The target is an archaeal protein annotated as a putative PIN family toxin component of a toxin-antitoxin system: MRLVIDTNIIISALISNSVRRSVLMNSDFELITPEYTYAEIMNHSELIKKKAKLTSEDLQYIMDILFSRITIYPNDEYADCYPMAQEIMKDIDPDDAPFLALAMKTKVDGIWSEDKGFMRQSRVKVYRTVDLVEFMENNVQFSNSAKWS

The starting design is a 71-residue minibinder: MRVFTKLEADFIDMMARGYIRLYPAALAEGGEEGVRKLRRRHKRIALQFADEFGLDPSLVEEVFRTAKRRL

In silico complex, binder last:
Amino acid sequence: MRLVIDTNIIISALISNSVRRSVLMNSDFELITPEYTYAEIMNHSELIKKKAKLTSEDLQYIMDILFSRITIYPNDEYADCYPMAQEIMKDIDPDDAPFLALAMKTKVDGIWSEDKGFMRQSRVKVYRTVDLVEFMENNVQFSNSAKWS
Amino acid sequence: MRVFTKLEADFIDMMARGYIRLYPAALAEGGEEGVRKLRRRHKRIALQFADEFGLDPSLVEEVFRTAKRRL
Repeated sequence: MRLVIDTNIIISALISNSVRRSVLMNSDFELITPEYTYAEIMNHSELIKKKAKLTSEDLQYIMDILFSRITIYPNDEYADCYPMAQEIMKDIDPDDAPFLALAMKTKVDGIWSEDKGFMRQSRVKVYRTVDLVEFMENNVQFSNSAKWS
Repeated sequence: MRVFTKLEADFIDMMARGYIRLYPAALAEGGEEGVRKLRRRHKRIALQFADEFGLDPSLVEEVFRTAKRRL
């Protein structure tokens, strides 16, 4: 399953959310994000350090580990989808347009987000963390039963 | 040859990829000492992740073996 991961999911995993860390680690998911995401995380870096009680070195270290699972797309890779994504998101949250543009360009299975704003558009399916956990649990069960059918 | 569960294999892969991603900068900045510092920090963090996921800490040695094969 190929997913665009939003900034708040990554921040949650950086702080210590073990459920989101486990989903992010699972190789059934191919995770991508626009390069805008890195800048957005850095804009919140002081708050993240404070909430996580991390040093700058350990925050950067955990960030590099988590980003080993996430492919970062340069802005030019989805620039041609950006005007349409901006139009769709302008009355919802224009700051989220890069995520929608990347999702439309790459034709991913969905966006991994808890944001109600993404749920107000219909161009790309939105998966919450609970939906992905259910996917993981169903795949384990199906692999055990497939041997005999 | 050891057989890993899916969770064990995913943990080994993620932590090995993290180490490989950081290795060139550590070597370039600090040489052998830089790599030793990287390995100590990576081991500490990998053990914390293994504990969080309920995994055997011995998997951390497999992380480094896997990273070595890929470097």

The site spans two helical stretches of the target, S18 to M25 and E57 to R69, plus the loop at N26 to D28. The binder's first helix lays L7, F11, M14 and M15 across target M25 and I65, while its K6 and D10 make polar contacts with the loop. Its second helix runs from target E57 and Y61 over to target R21. All effects on binding described here, like the structures behind them, are computed estimates rather than measurements.

The first variant combines I45F and Q48G in helix 2, and predicted binding is stronger than for the start. I45 touches only target Y61, whereas F45 reaches D58, Y61 and I62. Position 48 has no stable contact either way. A larger ring covering more of the target helix is a plausible cause, though the replacements are not separated. Both carry forward into the running best.

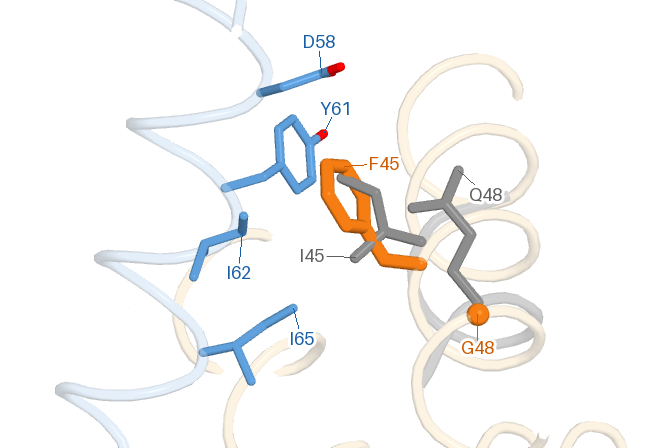
I45F and Q48G, with old side chains in gray, new in orange, and target D58, Y61, I62 and I65 in blue. Dashes in these pictures mark polar contacts in a single prediction; only those that persist from model to model count as bonds in the text.

R21Q, in the binder's first helix, leaves predicted binding about the same. The arginine rests against target D64 and F67, while the shorter glutamine only grazes D64 and S68. The arginine's packing seems to add little in this background, and the running best is unchanged.

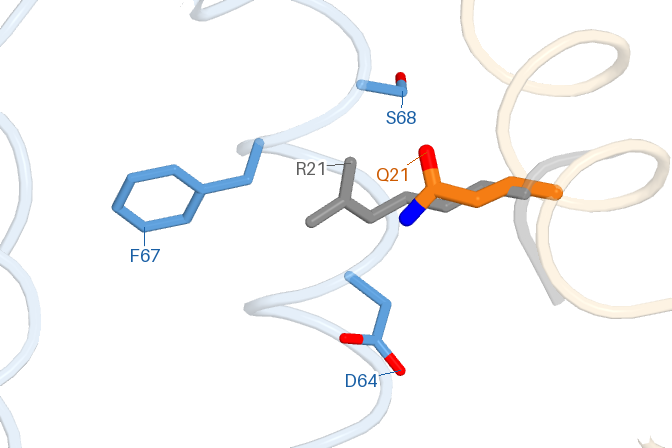
Binder R21Q beside target D64, F67 and S68.

With F53N in helix 2, the design is expected to be a much weaker binder. F53 lies against target R21, S22 and M25, and with asparagine the binder cannot be placed reliably. A small polar amide is probably a poor substitute for a ring covering methionine and the aliphatic stem of arginine.

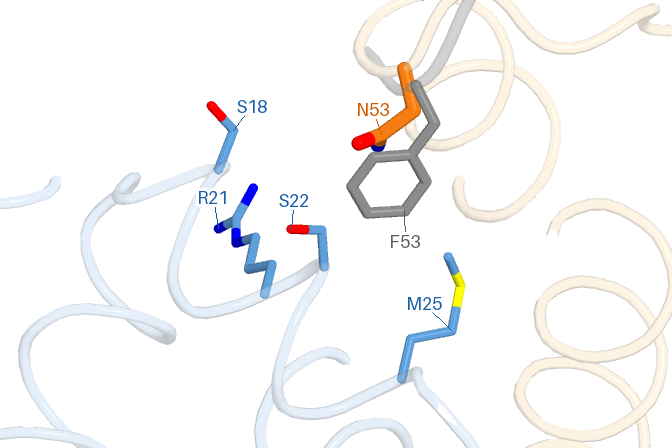
F53N laid onto the earlier design's pose, with target S18, R21, S22 and M25.

Pairing G18Y in helix 1 with R41Y in helix 2 is expected to reduce affinity sharply. G18 sits just within reach of target I65 and S68, while R41 leans on Y61 and E57 and forms a salt bridge with the latter. The variant has no dependable pose. Crowding at 18, the missing charge at 41, or both could be responsible.

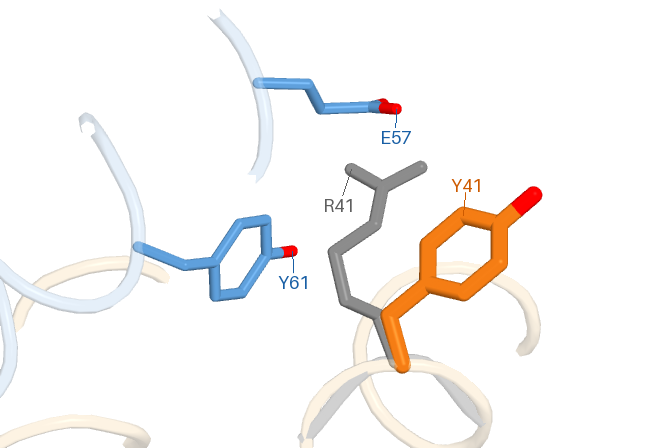
R41Y superimposed on the earlier design's pose, with target E57 and Y61.

The variant carrying R2H in the N-terminal loop and I12Y in helix 1 underperforms in silico. R2 only brushes target S149, and H2 has no consistent partner, nor does either residue at 12. The contacts do not explain the decline.

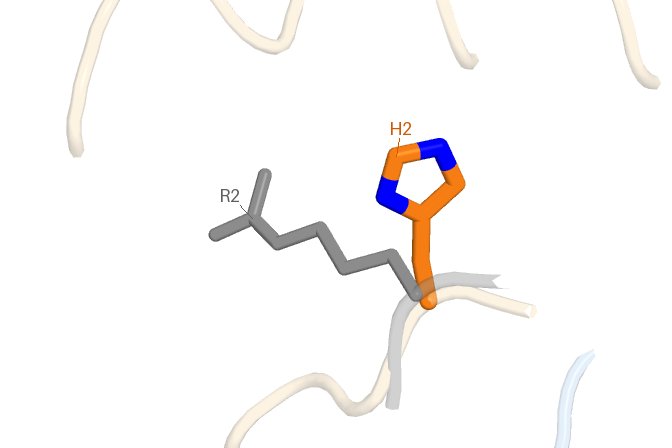
R2H, with no target residue close enough to draw.

G18A, in helix 1, is expected to enhance affinity. Where glycine skims target I65 and S68, alanine's methyl group settles onto I65, and binder R21 gains a hydrogen bond to the backbone of target F67. Alanine likely fills a small gap, and it also favors a helix more than glycine does. G18A joins I45F and Q48G in the running best.

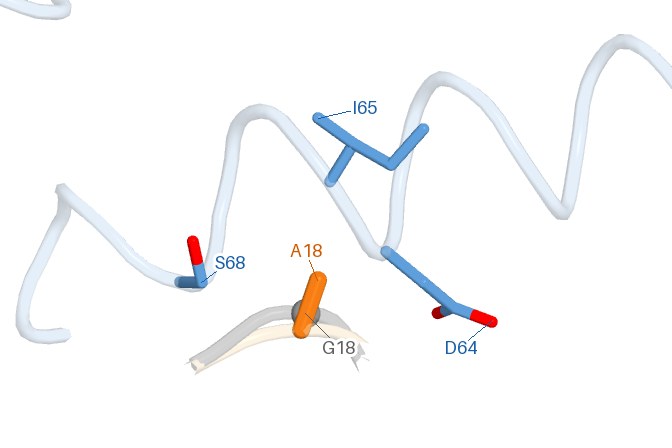
G18A beside target D64, I65 and S68.

Predicted binding is much weaker with L27K in helix 1. Neither residue holds a contact with the target, yet the pose shifts and binder E52 stops packing against target R21. The effect looks indirect: perhaps the leucine supports the binder's own fold in a way that a charged lysine cannot.

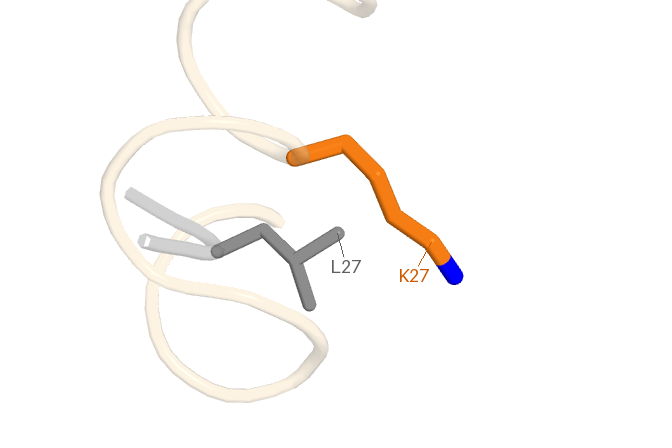
L27K, with no target residue near enough to show.

L22Y, also in helix 1, is expected to give a weaker binder. Tyrosine keeps the leucine's contacts with target Y61 and D64 and adds a hydrogen bond to D64, but binder R21 loses its bond to the target F67 backbone. The bulkier ring may disturb its neighbor, so a new hydrogen bond need not be a net gain.

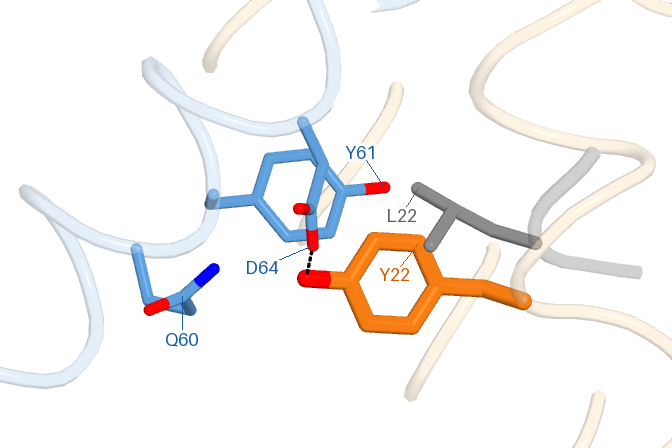
L22Y with target Q60, Y61 and D64.

V3E, in the N-terminal loop, makes no appreciable difference to predicted binding. Neither valine nor glutamate engages the target in a lasting way, so the added charge has no evident partner there. The running best keeps V3.

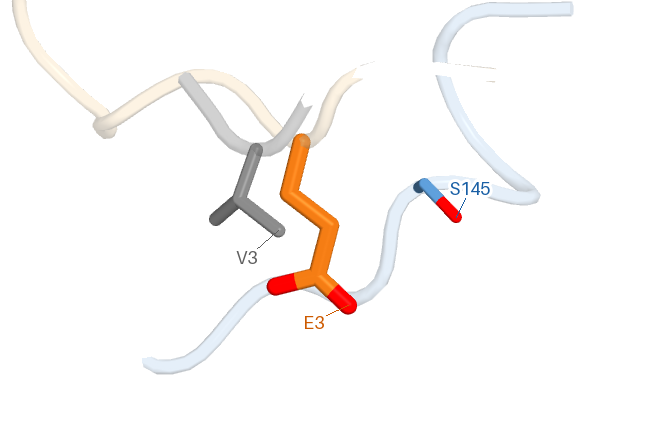
V3E with target S145.

Combining D13S in helix 1 with the reversion F45I in helix 2 makes predicted binding far weaker. In the running best, F45 covers target D58, Y61, I62 and I65, and isoleucine drops I65. The pose shifts: S13 and the backbone at binder D10 and M14 hydrogen-bond to target N26, while binder K6 lets go of S27 and D28, and L7 leaves M25. Either replacement could drive this rearrangement.

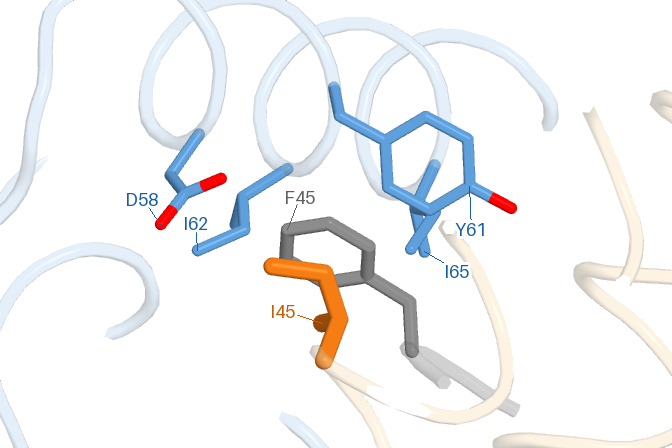
F45I with target D58, Y61, I62 and I65.

The double reversion A18G and F45I underperforms heavily in silico. G18 again hardly reaches target I65 and S68, and I45 retains only Y61. Hydrogen bonds from binder M14, R21 and E52 to target S68, F67 and S18, respectively, also disappear. Both replacements take hydrophobic bulk away from I65, which probably loosens the surrounding interface.

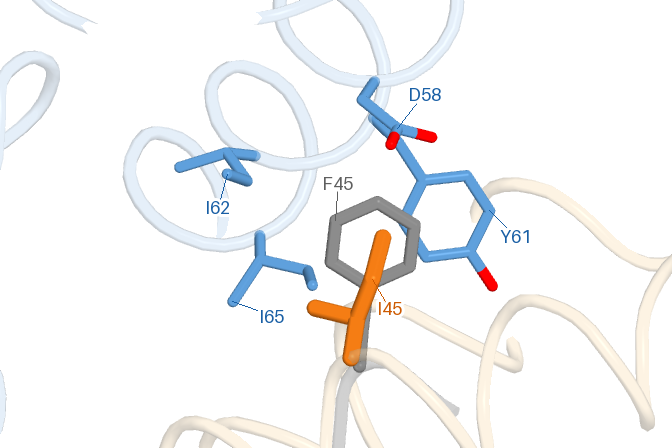
F45I shown against target D58, Y61, I62 and I65.

R69S, in the binder's third helix, performs on a par with the running best in silico and is not kept. Neither side chain has a regular partner on the target. Elsewhere, binder R17 gains a hydrogen bond to the target S68 backbone and binder E52 loses its packing on target R21, changes that may be minor or may cancel.

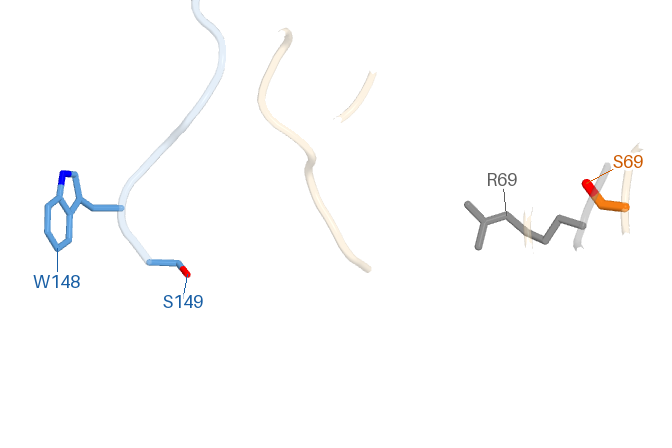
Binder R69S with target W148 and S149.

H42R, in helix 2, is expected to reduce affinity greatly. Histidine both packs against and hydrogen-bonds to target Y61, and with arginine no convincing complex emerges. A compact polar ring seems to suit this tyrosine in a way that a long, charged side chain does not.

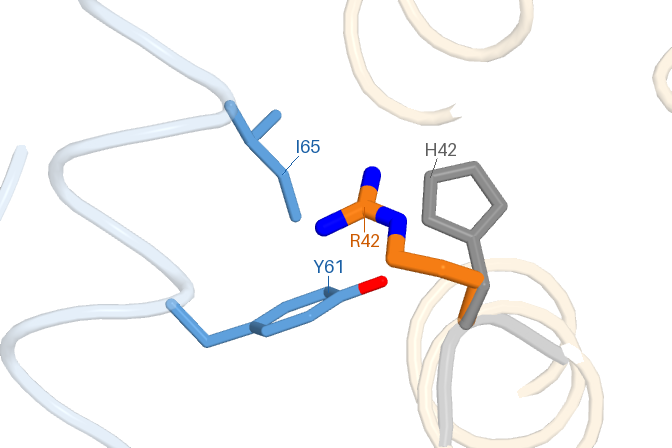
H42R overlaid on the earlier design's pose, with target Y61 and I65.

A variant with T5L in the N-terminal loop and F49W in helix 2 is expected to be a far weaker binder. Position 5 makes no persistent contact before or after. Tryptophan keeps the phenylalanine's contacts with target R21 and I65 and adds L66, but binder R21 loses its bond to F67, and binder E52 its packing on target R21. The larger ring may wedge the surfaces apart, although T5L cannot be ruled out.

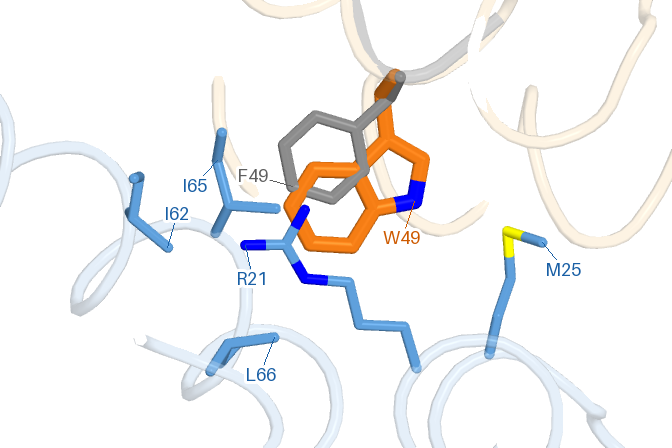
F49W among target R21, M25, I62, I65 and L66.

With K43R and F53Y, both in helix 2, predicted binding is weaker. Position 43 has no settled contact in either form. The binder adopts a different pose, in which Y53 leaves target R21, S22 and M25 to lie against N17 and hydrogen-bond to its backbone. The hydroxyl may fit poorly in the phenylalanine's niche, but K43R could contribute too.

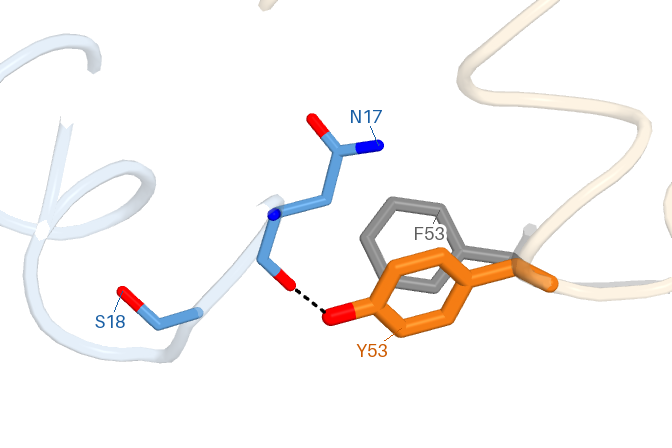
F53Y, with the old binder laid onto the new pose beside target N17 and S18.

M14D in helix 1 together with H42L in helix 2 underperforms by a wide margin in silico. M14 normally lies across target M25, I65 and R69, with a backbone hydrogen bond to S68, and H42 holds Y61. No trustworthy pose is found for the variant. Placing a carboxylate on a hydrophobic patch and removing the hydrogen bond to Y61 are both plausible costs.

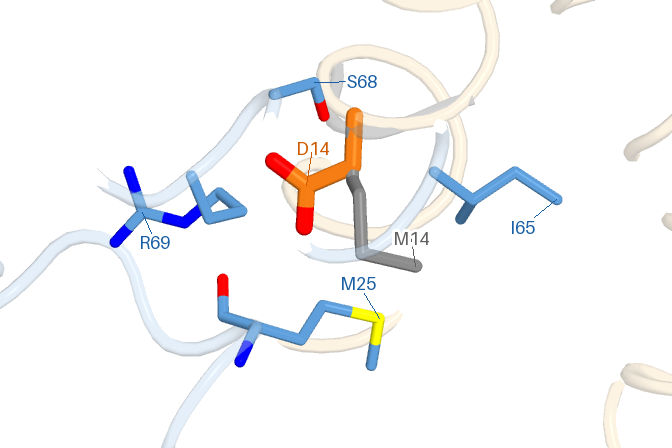
M14D laid onto the earlier design's pose, with target M25, I65, S68 and R69.

R21V, in the binder's first helix, makes predicted binding much weaker. The arginine bonds to the target F67 backbone and rests on S68, whereas the valine variant's placement is uncertain. Since glutamine is tolerated before G18A, charge alone is an unlikely explanation. The position may matter more once that bond forms, or short, branched valine may suit this helical site poorly.

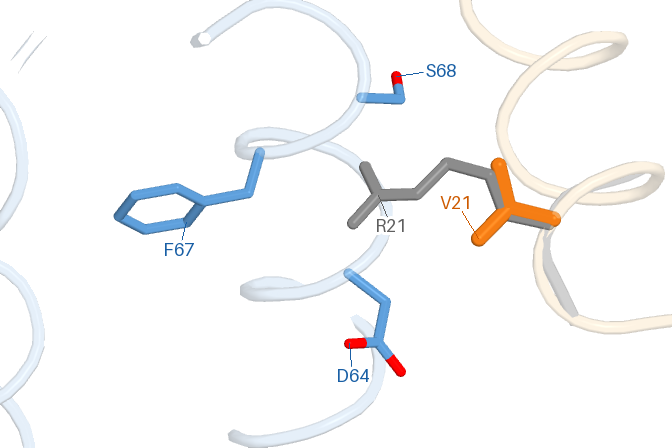
Binder R21V superimposed on the earlier design's pose, with target D64, F67 and S68.

The best design overall carries G18A, I45F and Q48G. It has a confidently predicted interface and is expected to be a much stronger binder than the start: MRVFTKLEADFIDMMARAYIRLYPAALAEGGEEGVRKLRRRHKRFALGFADEFGLDPSLVEEVFRTAKRRL

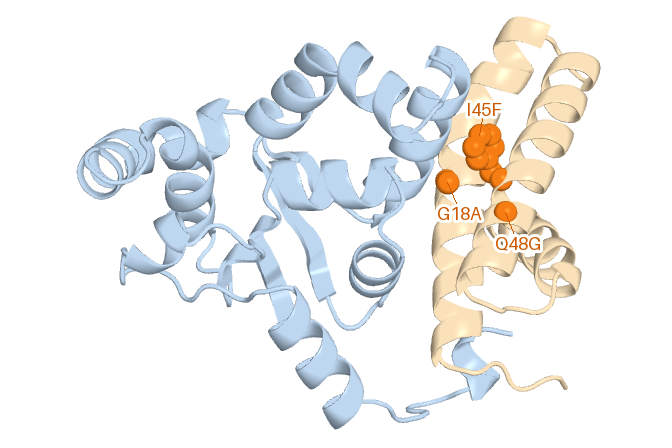
The final complex, with the target in pale blue, the binder in pale orange and side chains that differ from the start as orange spheres.

For this target, the predictions favor a close hydrophobic fit over M25, Y61, I62 and I65. On the binder, that means a small alanine at 18 and phenylalanine at 53, each supported by a single replacement. Phenylalanines at 45 and 49 and methionine at 14 also appear favored, though that evidence comes from paired replacements, and G48 has no demonstrated role of its own.

Around this core, the predictions favor histidine at binder position 42 against target Y61, and a long polar side chain at binder position 21 near F67 and S68. The best model also pairs binder K6, R41 and E52 with target D28, D58 and R21, respectively, although no variant isolates those salt bridges.

The predictions argue against a small polar residue at binder position 53, arginine at 42, valine at 21 and tyrosine at 22, and less certainly against charge at 14 or large rings at 18 and 49. Positions 3 and 69 tolerate the replacements tried, but lacking a target contact does not make a position free to change, and the predictions favor keeping leucine over lysine at 27.